# Mutating a nanobody against a DUF2442 domain

The target was a bacterial DUF2442 domain-containing protein.

Target sequence: MLHLIDAKYVSDYRIWVSFDDGSDGVVNLSNLLKGPIFEPLKEFDQFKAFTVDPELETVVWSNGADLAPEFLKAHLEPNH

Starting nanobody, numbered sequentially along the chain: QVQLVESGGGLVQAGGSLRLSCAASGSTSSINRVGWYRQAPGKERELVAAIILDNGRTYYADSVKGRFTISRDNAKNTVYLQMNSLKPEDTAVYYCAANVVAELKKYWGQGTQVTVSS

Structure prediction before any mutation:
Amino acid sequence: MLHLIDAKYVSDYRIWVSFDDGSDGVVNLSNLLKGPIFEPLKEFDQFKAFTVDPELETVVWSNGADLAPEFLKAHLEPNH
Amino acid sequence: QVQLVESGGGLVQAGGSLRLSCAASGSTSSINRVGWYRQAPGKERELVAAIILDNGRTYYADSVKGRFTISRDNAKNTVYLQMNSLKPEDTAVYYCAANVVAELKKYWGQGTQVTVSS
């Protein structure tokens, strides 16, 4: 099972992520914040306020949005 | 720019202990995360342990959990891997790596050999 171990804000809607399989890289979420739970995250102050939940081991926001580790890995930028 | 130097590898009998060091120099305040990786002959490089430097949170691979401990000495810019209860399966070249997110770069040391004999 893939788990996220760290995430950091980079710029715009880009975050750096690191996984327990040893891979890491950048995900650009600018076109992936779709739907009611993600819409508030288009405000940068809200977007930047993500954390890595130690129980879920993935990216979460205070409004309940989260992104699965497998989803994040599938969208890693190919040049990073 | 960051440079990493590993040390502390060697030959040890099964059940023994070793402590690896990863000394960082250069722009060390920009390092976000340090990880220890290992690569055994014929196998892929695998993450063994990691420490997130801003909050001290740690990660361990299942194969080493309870036996290995990652820690940091802030005064020396050095990250350690304490390896206890060593097994022949732990035989590998061990590498430290540092992620610097602001640069979008990952820096690697040259590696240190650990050999566990029965």
């Amino acid at each position: 099972m893939l788990h996220l171990i760290d995430a950091k804000y980079v710029s715009d809607y880009r975050i750096w992520v690191s996984f327990d399989d040893g891979s890491d890289g950048v995900v650009n979420l600018s076109n992936l914040l779709k739907g009611p739970i993600f819409e508030p995250l288009k405000e940068f102050d809200q977007f930047k306020a993500f954390t890595v939940d130690p129980e879920l081991e993935t990216v979460v926001w205070s409004n309940g949005a989260d992104l699965a580790p497998e989803f994040l890995k599938a969208h890693l930028e190919p040049n990073h | 720019q960051v440079q990493l130097v590993e040390s502390g590898g060697g030959l040890v009998q099964a059940g023994g202990s070793l402590r690896l060091s990863c000394a960082a120099s250069g722009s060390t305040s920009s390092i976000n995360r340090v990880g220890w990786y290992r690569q055994a002959p014929g196998k892929e490089r695998e993450l063994v342990a990691a420490i997130i430097l801003d909050n001290g949170r740690t990660y361990y691979a299942d194969s080493v959990k309870g036996r290995f401990t990652i820690s940091r000495d802030n005064a020396k810019n050095t990250v350690y891997l304490q390896m206890n209860s060593l097994k022949p399966e732990d035989t590998a070249v061990y590498y430290c790596a540092a992620n610097v997110v602001a640069e979008l770069k990952k820096y690697w040391g040259q590696g240190t050999q650990v050999t566990v004999s029965s």

The structures and binding effects described here, however plausible, were all computed rather than measured.

## 1. Thr28Val and Tyr59Arg

The binder's Thr28, in CDR1, had no steady contact, while Tyr59, in CDR2, lay against the target's Ile5 and Asp20 and hydrogen-bonded to the Asp20 backbone. Given Thr28Val and Tyr59Arg, the binder was predicted to bind worse than the starting design. It could not be placed reliably on the target, so no contacts explained the loss.

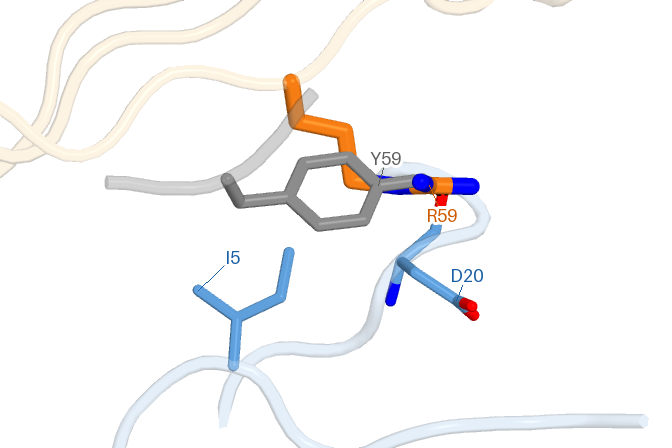
Tyr59Arg near Ile5 and Asp20, with the old side chain gray, the new one orange and target residues blue. Dashes in these pictures mark polar contacts in a single prediction; the text follows the consensus of the predictions, so the two can differ.

## 2. Arg33Ser and Lys106Leu

In the starting binder, Arg33 of CDR1 touched and hydrogen-bonded to the target's Ser18, and Lys106 of CDR3 formed a salt bridge with its Asp24. In the presence of Arg33Ser and Lys106Leu, predicted binding appeared diminished. The pose was uncertain, but leucine cannot pair with a carboxylate, which may have mattered.

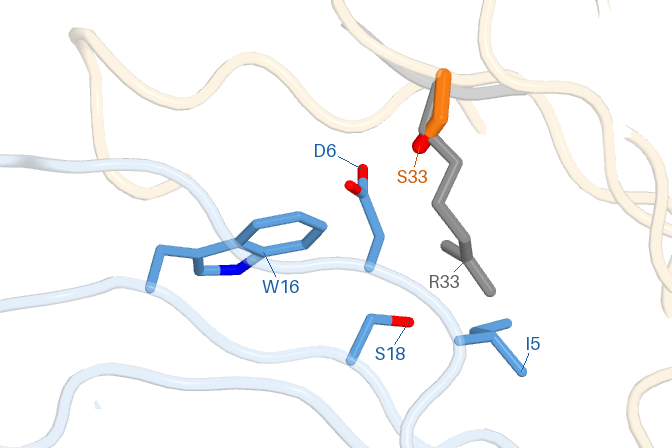
Arg33Ser, laid onto the earlier pose, near the target's Ile5, Asp6, Trp16 and Ser18.

## 3. Arg33Ser and Lys106Arg

The same binder residues, facing the target's Ser18 and Asp24, were changed again. With Arg33Ser and Lys106Arg, predicted binding improved greatly, and this became the working design.

Ser33 only grazed the target's Asp6 and Trp16, while Arg106 kept the Asp24 salt bridge and added a hydrogen bond to the Gly22 backbone. The binder's Arg57 gained a hydrogen bond to the target's Val52 backbone and Leu104 reached its Val26, although Asn99 lost a hydrogen bond to Asp24. Only position 106 differed from design 2, so arginine suited it far better than leucine, presumably through its charge and hydrogen-bond donors.

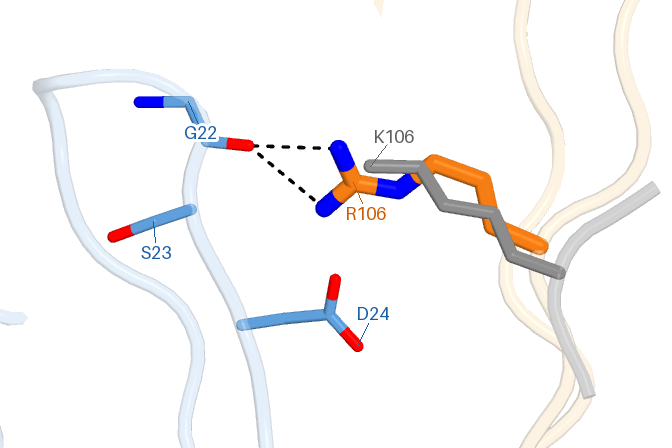
Lys106Arg beside the target's Gly22, Ser23 and Asp24.

## 4. Tyr59Phe and Arg106Tyr

The binder's Tyr59 rested on the target's Ile5 and Asp20, and Arg106 held its Gly22 and Asp24. Modeling suggested that, upon Tyr59Phe and Arg106Tyr, the binder lost much of its affinity. No dependable pose emerged. Losing the charge opposite Asp24 was a plausible cause, though the missing hydroxyl at 59 could also have contributed.

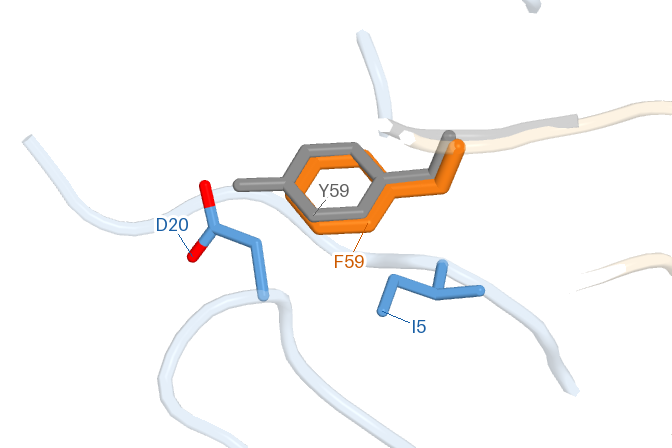
Tyr59Phe beside the target's Ile5 and Asp20.

## 5. Asn99Thr and Val101Arg

In CDR3, Asn99 and Val101 both leaned on the target's Trp16, and Val101 also touched its Lys8. Computationally, the binder carrying Asn99Thr and Val101Arg bound very unfavorably compared with the working design. Its placement was unresolved, but a long, positive side chain beside the target's Lys8 may have been both crowded and repelled.

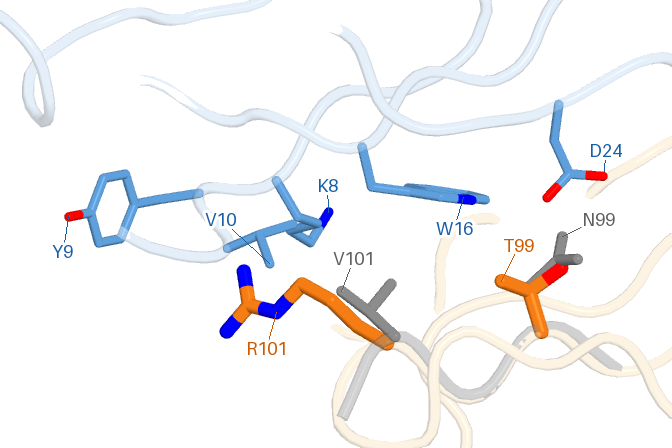
Val101Arg and Asn99Thr, laid onto the earlier pose, near the target's Lys8, Val10, Trp16 and Asp24.

## 6. Val101Ile and Arg106Asn

The binder's Val101 sat against the target's Lys8 and Trp16, while Arg106 bridged Gly22 and Asp24. Given Val101Ile and Arg106Asn, the binder was expected to bind far worse.

Ile101 kept valine's contacts, Asn106 hydrogen-bonded to Asp24, and the binder's Asn32 gained a hydrogen bond to the target's Asp6. Neutral hydrogen bonds probably could not replace the salt bridge, though a cost from the larger isoleucine was not excluded.

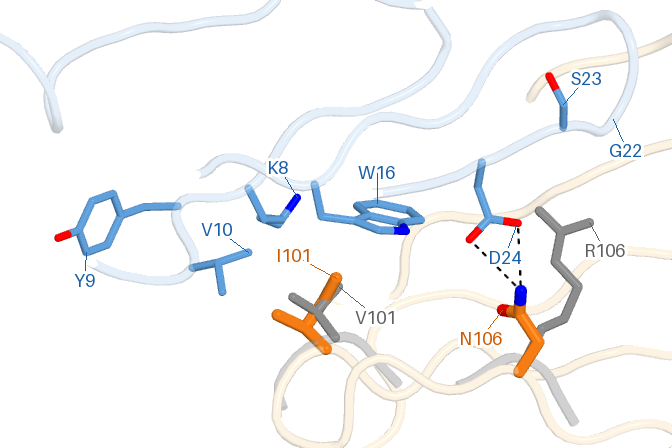
Val101Ile and Arg106Asn near the target's Lys8, Trp16, Gly22 and Asp24.

## 7. Tyr59Asn and Asn99Tyr

The binder's Tyr59 covered the target's Ile5 and Asp20, and Asn99 touched its Trp16. In the presence of Tyr59Asn and Asn99Tyr, modeled binding appeared sharply diminished. Without a trustworthy pose, I could only guess that asparagine covered too little of Ile5 or that tyrosine crowded Trp16.

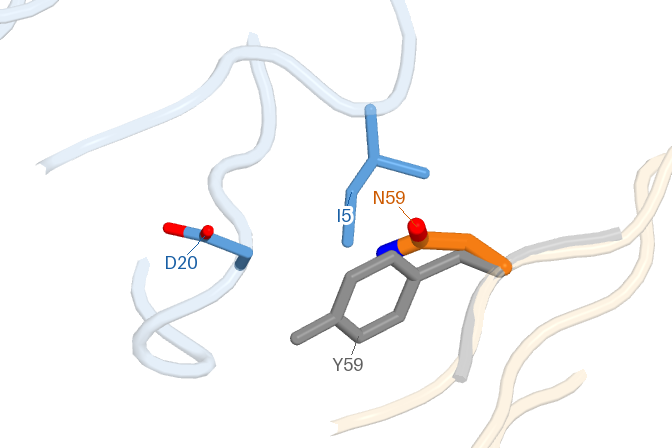
Tyr59Asn, laid onto the earlier pose, near the target's Ile5 and Asp20.

## 8. Asn32Glu and Ser33Phe

In CDR1, Asn32 just brushed the target's Lys8, and Ser33 its Asp6 and Trp16. With Asn32Glu and Ser33Phe, predicted binding weakened greatly.

Glu32 formed no salt bridge with Lys8. Phe33 settled against the target's Ile5 and Ser18, and the binder's Leu104 lost contact with Val26. The rigid ring may have nudged the binder out of position, or the unpaired charge may have been costly.

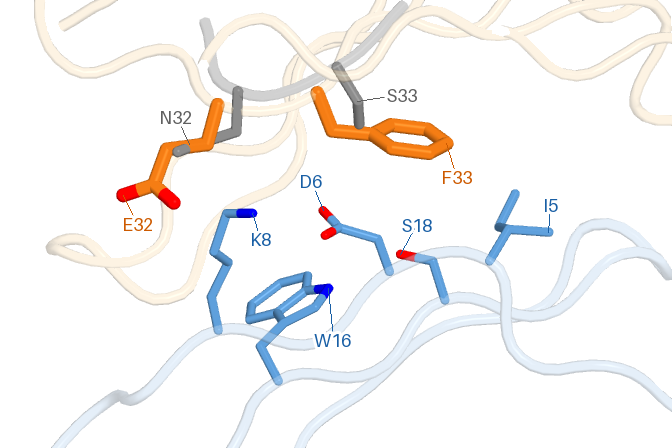
Ser33Phe and Asn32Glu near the target's Ile5, Asp6, Lys8, Trp16 and Ser18.

## 9. Tyr59Trp and Asn99Thr

The binder's Tyr59 met the target's Ile5 and Asp20, and Asn99 its Trp16. Modeling suggested that, upon Tyr59Trp and Asn99Thr, the binder lost a great deal of affinity. Both new side chains touched the same partners as before, so the contacts did not explain the drop.

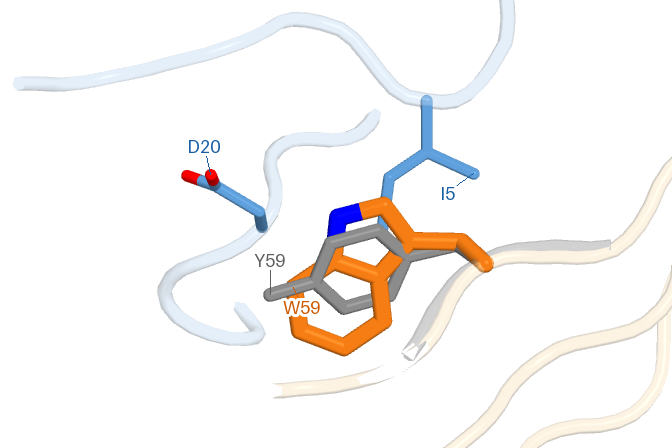
Tyr59Trp beside the target's Ile5 and Asp20.

## 10. Asn99Tyr and Arg106Tyr

In CDR3, Asn99 adjoined the target's Trp16, and Arg106 engaged its Gly22 and Asp24. Computationally, the binder carrying Asn99Tyr and Arg106Tyr fell far short of the working design. No binding mode was well defined. The pair added bulk and removed the charge facing Asp24, and either could have been responsible.

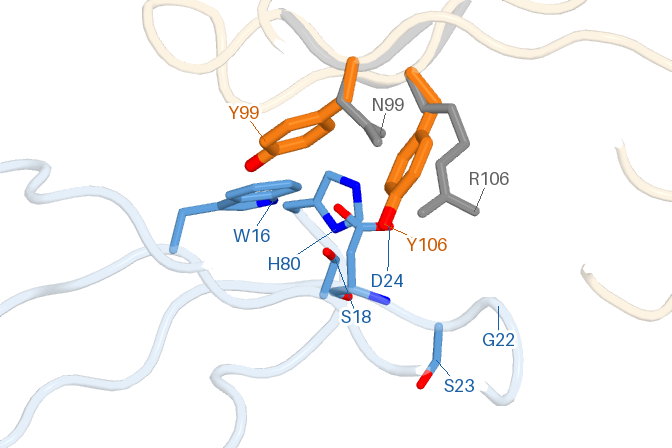
Arg106Tyr and Asn99Tyr, laid onto the earlier pose, near the target's Trp16, Ser18, Gly22 and Asp24.

## 11. Tyr59Arg and Asn99Asp

Again the binder's Tyr59 lay on the target's Ile5 and Asp20, and Asn99 on its Trp16. Given Tyr59Arg and Asn99Asp, the binder was predicted to bind much worse. The pose was unreliable, but aspartate at 99 would have put a negative charge near the target's Asp24, a likely source of repulsion.

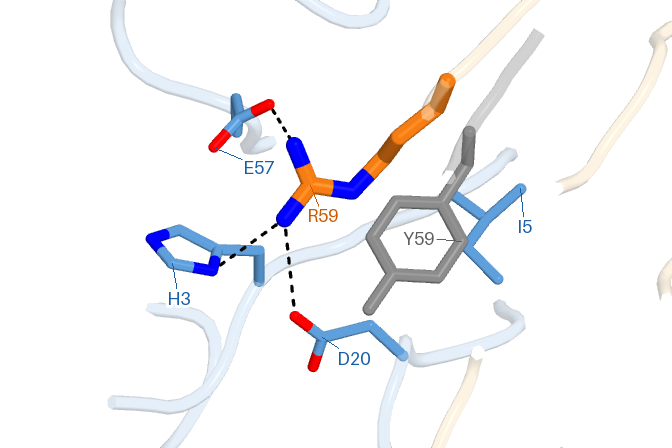
Tyr59Arg near the target's His3, Ile5, Asp20 and Glu57.

## 12. Tyr59Arg and Arg106Lys

The binder's Tyr59 contacted the target's Ile5 and Asp20, while Arg106 bonded to Gly22 and Asp24. In the presence of Tyr59Arg and Arg106Lys, predicted binding appeared enhanced, and this became the working design.

Arg59 lay along the target's His3, Ile5 and Asp20, hydrogen-bonded to His3, and formed salt bridges with Asp20 and Glu57. Lys106 kept the Asp24 salt bridge without the Gly22 bond, and the binder's Arg57 lost its bond to Val52. Arginine seemed to suit this site, with a long stem for Ile5 and a charged tip for the acids. Designs 1 and 11 also carried it, however, so any benefit depended on the other residues present.

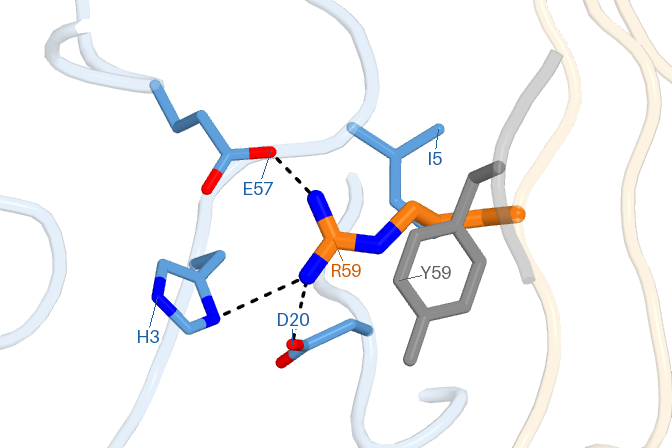
Tyr59Arg among the target's His3, Ile5, Asp20 and Glu57.

## 13. Asp54Glu and Asn99Thr

The binder's Asp54, in CDR2, formed a salt bridge with the target's Lys8, and Asn99 touched its Trp16. With Asp54Glu and Asn99Thr, predicted binding weakened severely. No credible pose was found. Glutamate preserved the charge, so its extra length or the branched threonine may have fitted poorly.

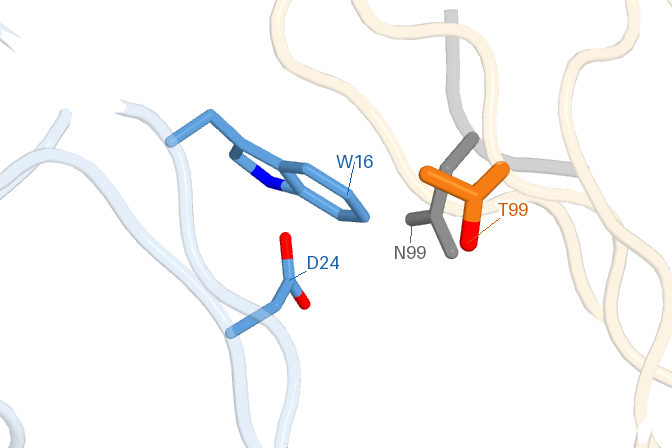
Asn99Thr near the target's Trp16 and Asp24.

## 14. Asp54Ile and Lys106Leu

The binder's Asp54 and Lys106 paired with the target's Lys8 and Asp24, respectively. Modeling suggested that, upon Asp54Ile and Lys106Leu, affinity fell steeply. The complex was poorly defined, probably because hydrocarbon side chains left those target charges without partners.

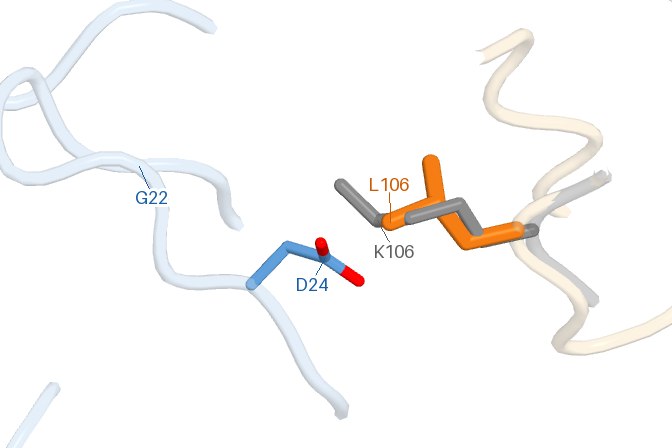
Lys106Leu, laid onto the earlier pose, near the target's Gly22 and Asp24.

## 15. Arg57Phe and Lys106Thr

The binder's Arg57, in CDR2, rested on the target's Pro54, and Lys106 paired with its Asp24. Computationally, the binder carrying Arg57Phe and Lys106Thr bound far less favorably than the working design. Its position was uncertain. Short, neutral threonine could not supply the salt bridge, a likely cost that left phenylalanine's own effect unknown.

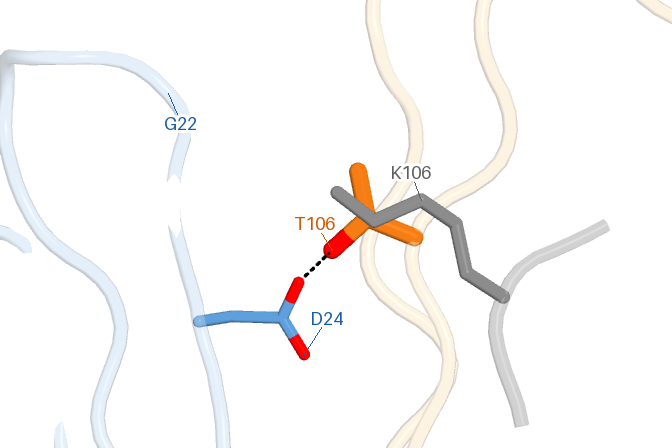
Lys106Thr near the target's Gly22 and Asp24.

## 16. Arg59Ser and Asn99Thr

The binder's Arg59 engaged the target's His3, Ile5, Asp20 and Glu57, and Asn99 its Trp16. Given Arg59Ser and Asn99Thr, the binder was expected to bind worse. Ser59 reached only Ile5, while Thr99 stayed on Trp16. The lost salt bridges offered an explanation, although every earlier design with Thr99 had also fared poorly.

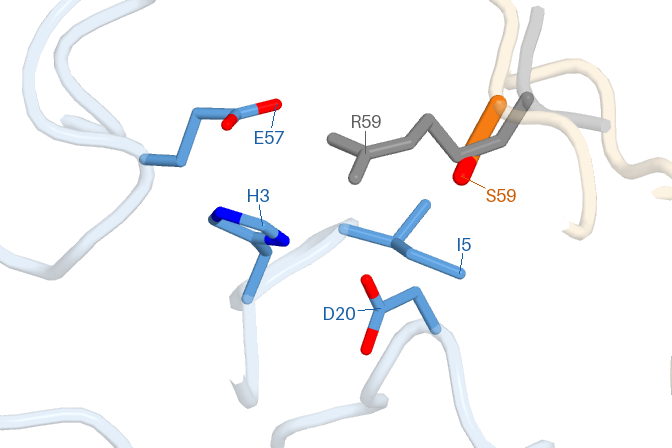
Arg59Ser near the target's His3, Ile5, Asp20 and Glu57.

## 17. Thr28Val and Ser33Leu

In CDR1, Thr28 still made no lasting contact, and Ser33 only skimmed the target's Trp16. In the presence of Thr28Val and Ser33Leu, modeled binding appeared enhanced, and this became the working design.

Val28 also lacked a steady partner, but Leu33 nestled against Trp16. The binder's Asn99 and Lys106 gained hydrogen bonds to the target's Asp24 and Gly22 backbone, respectively, while Arg59 let go of His3 and its Asp20 salt bridge. Only position 33 separated this sequence from design 1, so leucine was clearly preferred to arginine here. It probably covered the indole better than serine without the bulk of arginine or phenylalanine, though Val28 may have shared in this step's gain.

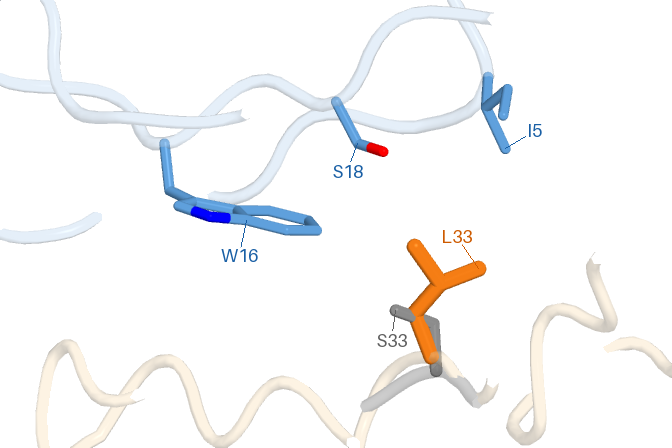
Ser33Leu near the target's Ile5, Trp16 and Ser18.

## 18. Arg59Phe and Asn99Arg

The binder's Arg59 touched the target's Ile5 and paired with Glu57, while Asn99 touched Trp16 and hydrogen-bonded to Asp24. With Arg59Phe and Asn99Arg, predicted binding weakened greatly.

Phe59 lay on Ile5 and Asp20 but could not pair with Glu57. Arg99 stayed on Trp16 and formed a salt bridge with Asp24, yet the binder's Ile52, Arg57 and Leu104 lost contact with the target's Ile5, Pro54 and Val26, respectively. The new salt bridge may have come at the expense of the overall fit.

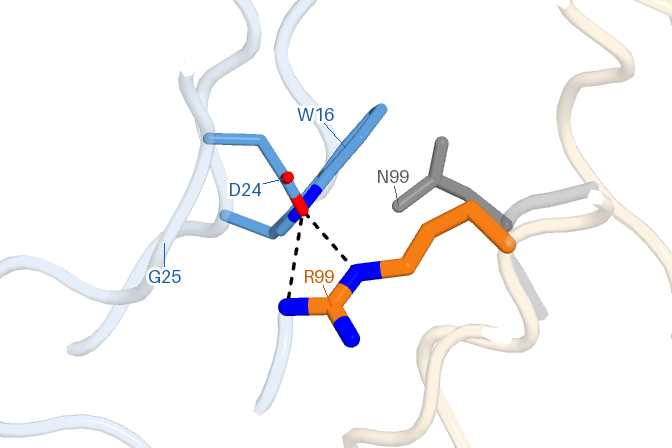
Asn99Arg near the target's Trp16, Asp24 and Gly25.

## What the target wanted

Design 17 was the best overall, with a confidently modeled interface and far better predicted binding than the start. It differed from the start by Thr28Val, Arg33Leu and Tyr59Arg.

Final sequence: QVQLVESGGGLVQAGGSLRLSCAASGSVSSINLVGWYRQAPGKERELVAAIILDNGRTRYADSVKGRFTISRDNAKNTVYLQMNSLKPEDTAVYYCAANVVAELKKYWGQGTQVTVSS

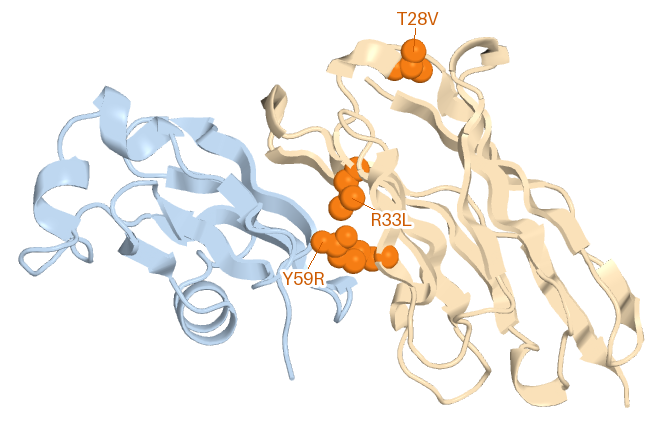
The final complex, with the target pale blue, the binder pale orange and the side chains that differ from the start as orange spheres.

The predictions favored modest-sized side chains around the target's Trp16: Leu33, Asn99 and Val101, with Leu104 covering the target's Val10 and Val26 nearby. Complementary charges surrounded this patch, with lysine or arginine at 106 for the target's Asp24, Asp54 for its Lys8, and Arg59 lying along its Ile5 to reach Glu57. The binder's Ile52 covered the target's Ile5 and Asp6, and Arg57 its Pro54. Framework residues Tyr37 and Leu47, never varied, held the target's loop around Asp20 and Gly22.

The predictions disfavored a neutral residue at 106, arginine or phenylalanine at 33, and every replacement tried for Asp54, Asn99 or Val101. Because mutations came in pairs, most of these warnings remained inferences, and the firmest were against leucine at 106 and arginine at 33.